# Fitting an antibody Fv to the penicillinase repressor

The starting design was an antibody Fv that lay across several helices of the penicillinase repressor and the loops between them, using both of its chains. All structures and binding effects described here were computed, and none was measured.

Target sequence: MSDFSTLSRRERQIMEILYALDGATVMQVVAGLENAPTDNAVRRLLQILEEKGHVQRHKAGREFIYRPIQSRKRAGERALKRLLETFFEGALDKAFAVHLGSKDARITDAQLDRMMDLINEARQKGR

Starting design: VH: QVQLVQSGAEVKKPGSSVKVSCKASGGIYDSIAASWVRQAPGQGLEWMGWISTLYGKINYAQKFQGRVIITADESSNTAYMELNSLKSEDTAVYYCAKALVLRSDGDPPKYYPIMLIWGQGTMVTVSS VL: DIVLTQTPLSLPVSLGDQASISCRSSQSLVDSSGNNHLHWYLQKPGQSPKLLIYKVSVRYSGVPDRFSGSGSGTDFTLKISRVEAEDLGVYFCSQSLYAESITFGAGTKLELK

Numbering runs sequentially along each chain. Binder residues are marked heavy-chain or light-chain, and unmarked residues belong to the target.

CDR-H1 lay against Y19, R74 and R78, and CDR-H2 met E16. CDR-H3 crossed A20 and L21 to reach R9 and the loop residue E34. CDR-L1 also faced E34, while CDR-L2 rested on the helix bearing Q28 and A31. This design was the first running best.

## Polar contacts and packing around the heavy-chain loops

The mutant with heavy-chain D to Y at position 105 and light-chain S to D at position 33 was predicted to engage the target far less strongly than the running best did. Heavy-chain D105 had made a salt bridge with R9 and a hydrogen bond to Q13, and light-chain S33 had hydrogen-bonded to E34. The mutant could not be placed reliably. Removing an acid beside arginine and adding one beside glutamate could each have hurt.

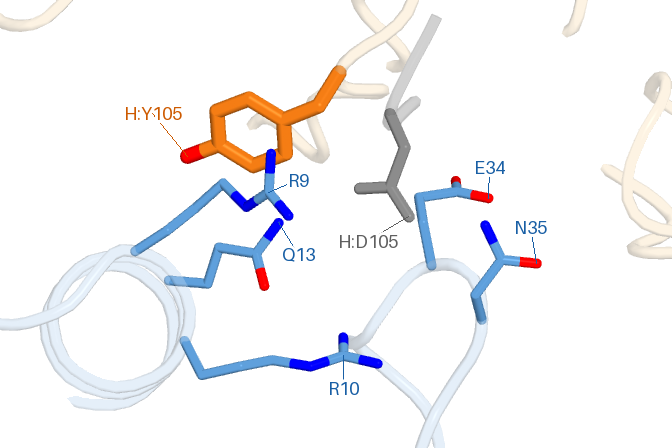
Heavy-chain D to Y at position 105 near R9, Q13 and E34, with the old side chain gray, the new one orange and target residues blue. The close-ups each come from a single predicted structure, whose polar contacts are dashed; the text counts only contacts that most of the models share.

Heavy-chain D to E at position 30, with light-chain S to Y at position 61, probably made a far worse binder, according to the prediction. The aspartate had paired with R74, and the serine had hydrogen-bonded to Q28. Both replacements were larger and may have fitted poorly, but there was no dependable structure to confirm this.

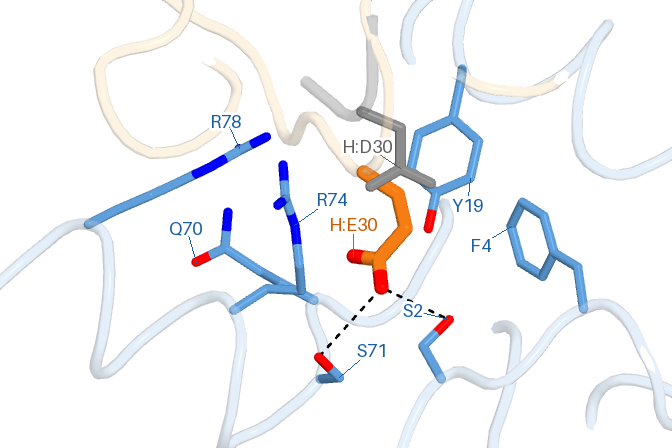
Heavy-chain D to E at position 30, near Y19, R74 and R78.

With heavy-chain D to R at position 105 swapped in alone, the Fv ended up a far weaker predicted binder. No trustworthy pose emerged. The substitution put a positive charge where an acid had paired with R9, and both mutants at this position were consistent with a need for that acid.

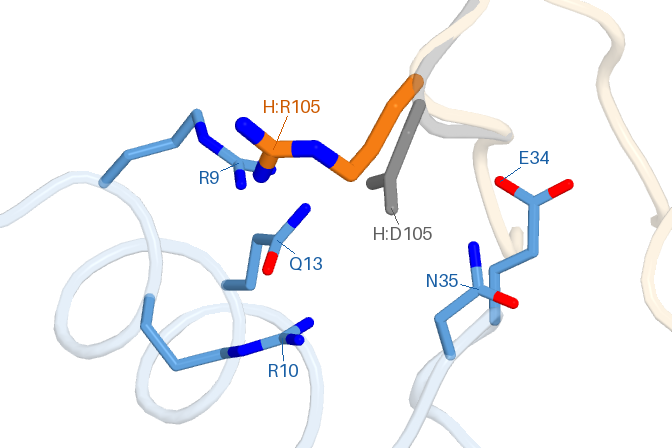
Heavy-chain D to R at position 105, laid onto the earlier design's pose near R9, R10 and Q13.

As a variant of the running best, heavy-chain K to Y at position 98 was computed to be a far weaker binder. The lysine had lain against A20 and hydrogen-bonded to its backbone. The mutant's placement was uncertain, but a rigid ring would plausibly struggle to copy a flexible side chain reaching for a carbonyl.

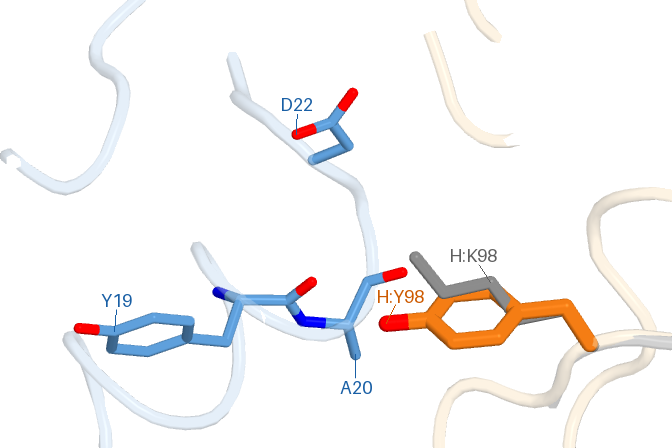
Heavy-chain K to Y at position 98, laid onto the earlier design's pose near Y19, A20 and D22.

The mutant combining heavy-chain I to Y at position 28 with light-chain N to F at position 35 was expected to engage the target much less strongly. The isoleucine had nestled against Y19 and Q70, and the asparagine had hydrogen-bonded to the E34 backbone. Phenylalanine's side chain cannot make that bond, and either ring may have crowded its site, though no reliable complex was obtained.

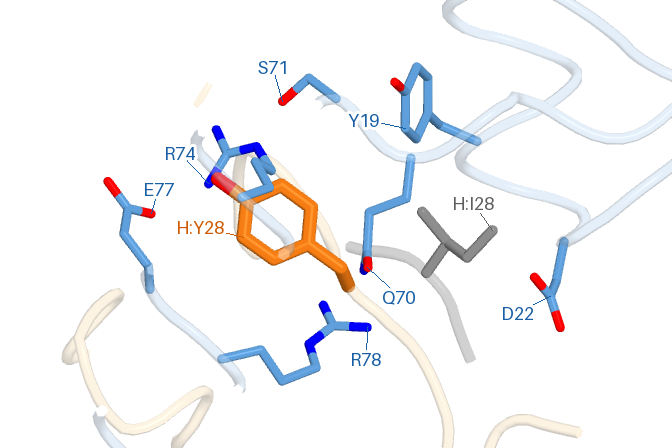
Heavy-chain I to Y at position 28, laid onto the earlier design's pose near Y19, D22 and Q70.

Heavy-chain Y to S at position 55 was, by prediction, probably a far worse binder. The tyrosine had both touched E16 and hydrogen-bonded to it, and the mutant had no well-defined pose. Serine kept a hydroxyl but presumably lacked the ring's reach or its support for the loop.

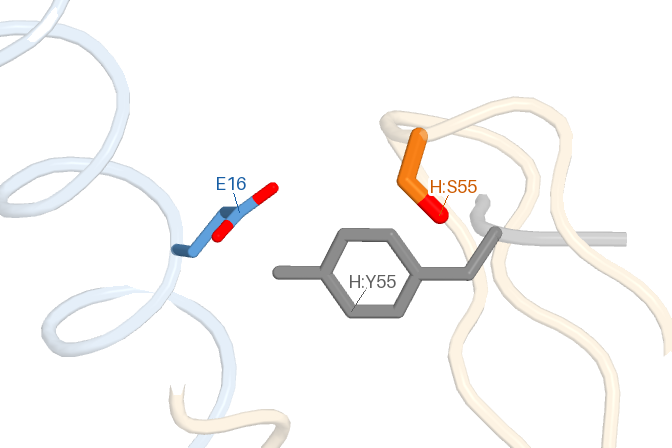
Heavy-chain Y to S at position 55, near E16.

## CDR-H1 beside Y19 and R78

Swapping in heavy-chain Y to S at position 29 and D to N at position 30 gave a stronger predicted binder, which became the running best. The tyrosine had only grazed R74 and R78, whereas the serine settled against Y19. The asparagine hydrogen-bonded to R78 in place of the aspartate's contacts with Y19 and R74, and the heavy-chain I28 backbone also bonded to R78. A better-seated loop may have outweighed the lost salt bridge, although neither substitution was tested alone.

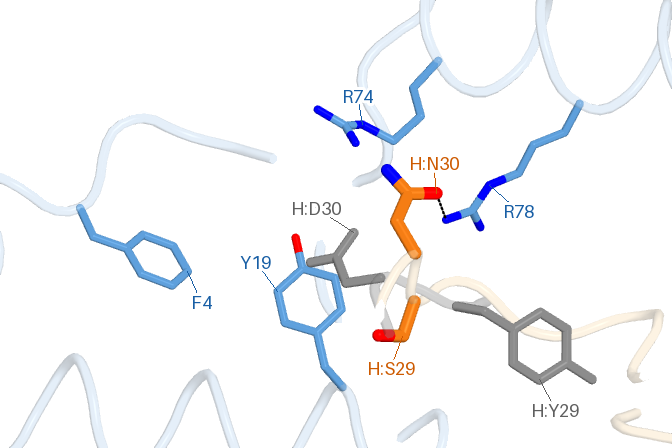
Heavy-chain Y to S at position 29 and D to N at position 30, near Y19, R74 and R78.

As a variant of this new running best, heavy-chain G to A at position 27 was a far weaker binder in the model. Its backbone bond to R78 survived, but hydrogen bonds from heavy-chain K98 to A20 and light-chain S61 to Q28 disappeared. Glycine allows backbone angles that alanine resists, so strain in the loop may have spread across the interface.

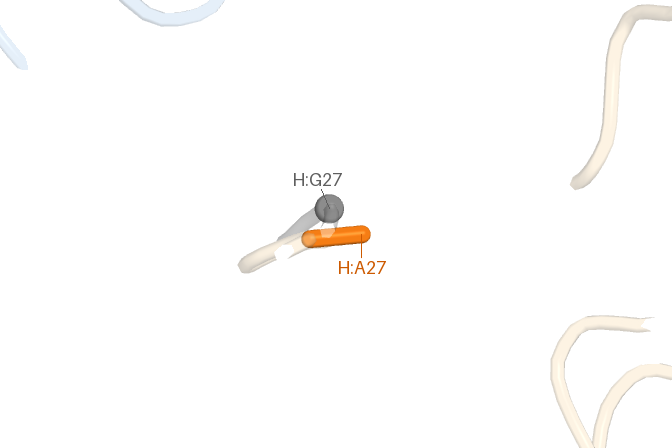
Heavy-chain G to A at position 27, with no target residue close enough to be drawn.

## The helices from E16 to G32 and the E34 loop

The mutant with heavy-chain L to I at position 102 and light-chain V to T at position 58 was predicted to engage the target more strongly, and both substitutions were carried forward. The isoleucine kept the contact with G32 and added E34, while the threonine touched Q28 and A31 as valine had. Heavy-chain K98 gained a bond to the Y19 backbone, heavy-chain L100 moved from L21 to I17, and heavy-chain N30 lost its bond to R78. Together, these modest substitutions seemed to refine the fit of CDR-H3.

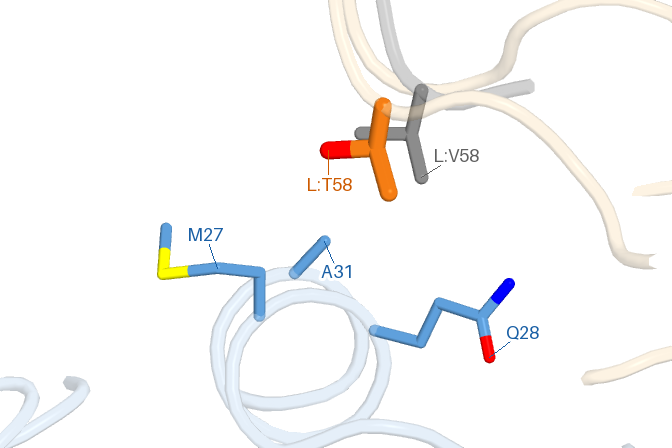
Light-chain V to T at position 58, near M27, Q28 and A31.

Heavy-chain L to K at position 54, with light-chain Y to F at position 60, was computed to be probably a worse binder. The lysine added a salt bridge to the existing contact with E16, but the phenylalanine only brushed L21, where tyrosine had packed. Heavy-chain S29 and heavy-chain K98 also lost contacts with Y19. The new charge pair apparently did not repay these losses.

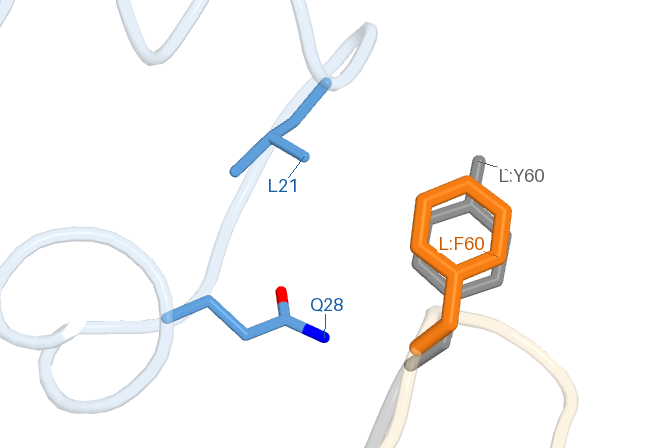
Light-chain Y to F at position 60, near L21 and Q28.

With light-chain D to S at position 31 swapped in, the Fv ended up a stronger predicted binder and became the running best. The aspartate had held a negative charge close to E34, whereas serine hydrogen-bonded to it. Heavy-chain D105 also gained a salt bridge with R10 and contacts with the target's N35. The likely explanation was that one substitution had turned a repulsion into an attraction.

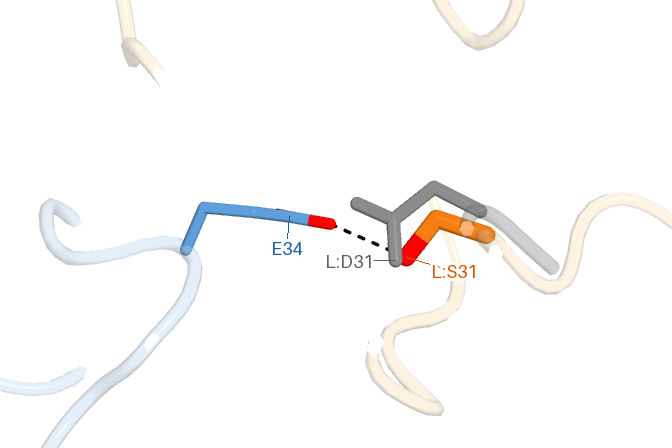
Light-chain D to S at position 31, near E34.

As a variant of that design, the mutant with heavy-chain S to N at position 29 and Y to V at position 112 was expected to be a weaker binder. The asparagine still touched Y19, but the short valine lost the tyrosine's contact with E34, and heavy-chain S104 lost its own. Reduced packing around E34 may have been responsible, even though light-chain K55 gained a salt bridge there.

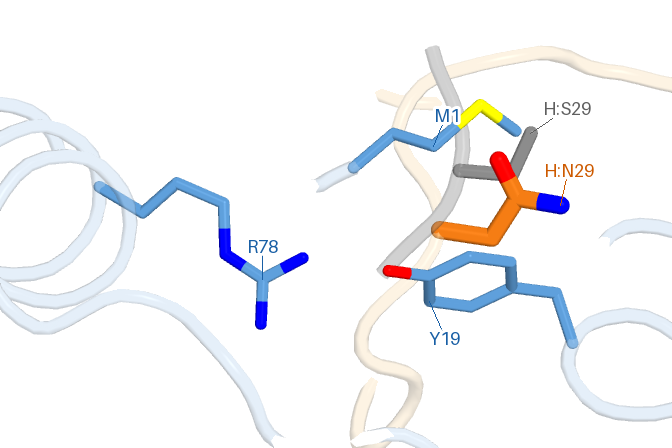
Heavy-chain S to N at position 29, near M1, Y19 and R78.

## The surface around A20, L21 and Q28

The mutant with heavy-chain Y to N at position 55 and K to V at position 98 engaged the target far less strongly in the model. By now heavy-chain position 55 made no steady contact with either side chain. The valine, however, lost the lysine's bonds to the Y19 and A20 backbone and scarcely reached L21. The Fv shifted and CDR-H1 lost packing against Y19, suggesting that the lysine had helped fix the pose.

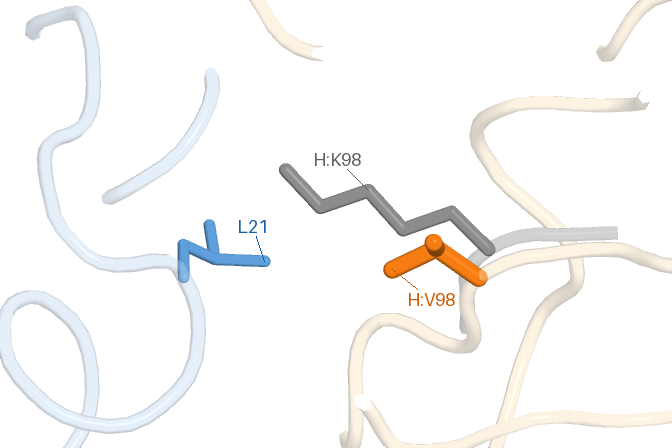
Heavy-chain K to V at position 98 near L21, with the old binder laid onto the new pose.

Heavy-chain L to F at position 116, with light-chain Y to I at position 60, probably made a worse binder, as modelled. The phenylalanine kept leucine's contact with L21, but the isoleucine no longer reached that residue, and heavy-chain L100 came away from I17 and A20. Both replacements of light-chain Y60 thus loosened its packing on L21, though each came with a second substitution.

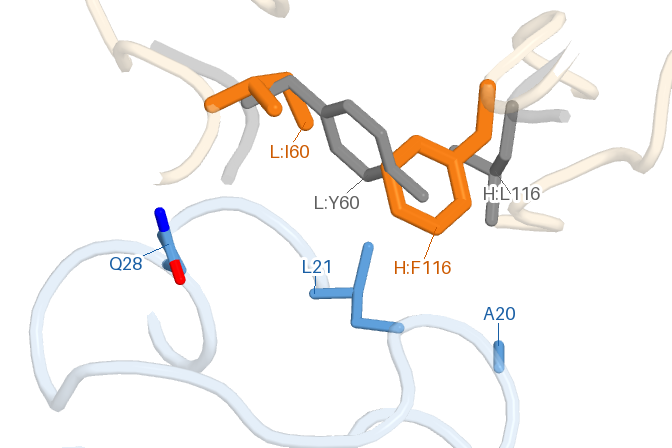
Heavy-chain L to F at position 116 and light-chain Y to I at position 60, near A20, L21 and Q28.

Swapping in light-chain K to L at position 55 and S to D at position 61 left a far weaker predicted binder. The lysine had lain against A31 and hydrogen-bonded to its backbone, whereas leucine hardly met it. The aspartate bonded to Q28, which serine had by then only skimmed, but light-chain Y54 lost its hold on Q28. The lost backbone bonds and packing plausibly mattered more than the new bond.

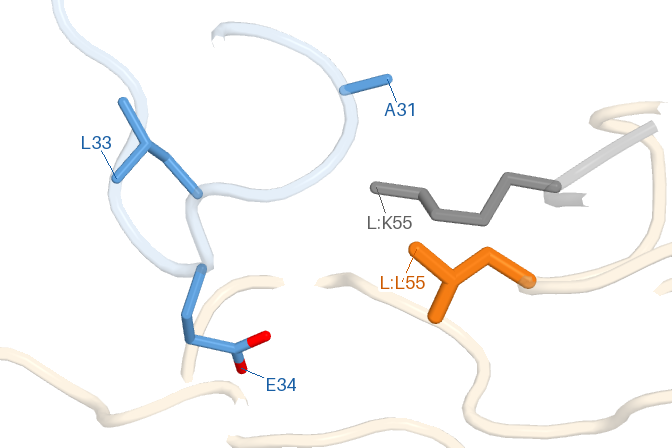
Light-chain K to L at position 55, near A31, L33 and E34.

## The interface as a whole

The best design overall carried heavy-chain Y to S at position 29, D to N at position 30 and L to I at position 102, with light-chain D to S at position 31 and V to T at position 58. It was predicted to bind far better than the start, through a confidently modelled interface.

Final design: VH: QVQLVQSGAEVKKPGSSVKVSCKASGGISNSIAASWVRQAPGQGLEWMGWISTLYGKINYAQKFQGRVIITADESSNTAYMELNSLKSEDTAVYYCAKALVIRSDGDPPKYYPIMLIWGQGTMVTVSS VL: DIVLTQTPLSLPVSLGDQASISCRSSQSLVSSSGNNHLHWYLQKPGQSPKLLIYKVSTRYSGVPDRFSGSGSGTDFTLKISRVEAEDLGVYFCSQSLYAESITFGAGTKLELK

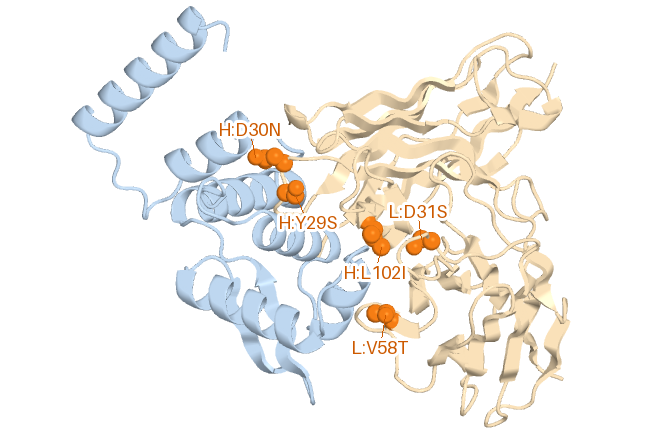
The final complex, with the target pale blue, the binder pale orange and side chains that differ from the start as orange spheres.

The predictions favored an acid at heavy-chain position 105, facing R9 and R10, and lysines at heavy-chain position 98 and light-chain position 55 to reach the target's backbone. Around E34 they favored neutral hydrogen-bonding side chains at light-chain positions 31, 33 and 35, with packing from heavy-chain I102 and heavy-chain Y112. CDR-H1 did best with glycine at position 27, isoleucine at 28 and a small residue at 29, while heavy-chain L116 and light-chain Y60 covered L21. Many of these preferences rested on paired substitutions and so remained tentative.

The predictions argued against acids in CDR-L1 beside E34, aromatic rings in place of polar contacts, and shrinking heavy-chain Y55. They also disfavored gaining a salt bridge or hydrogen bond at the expense of the packing around L21, A31 or E34.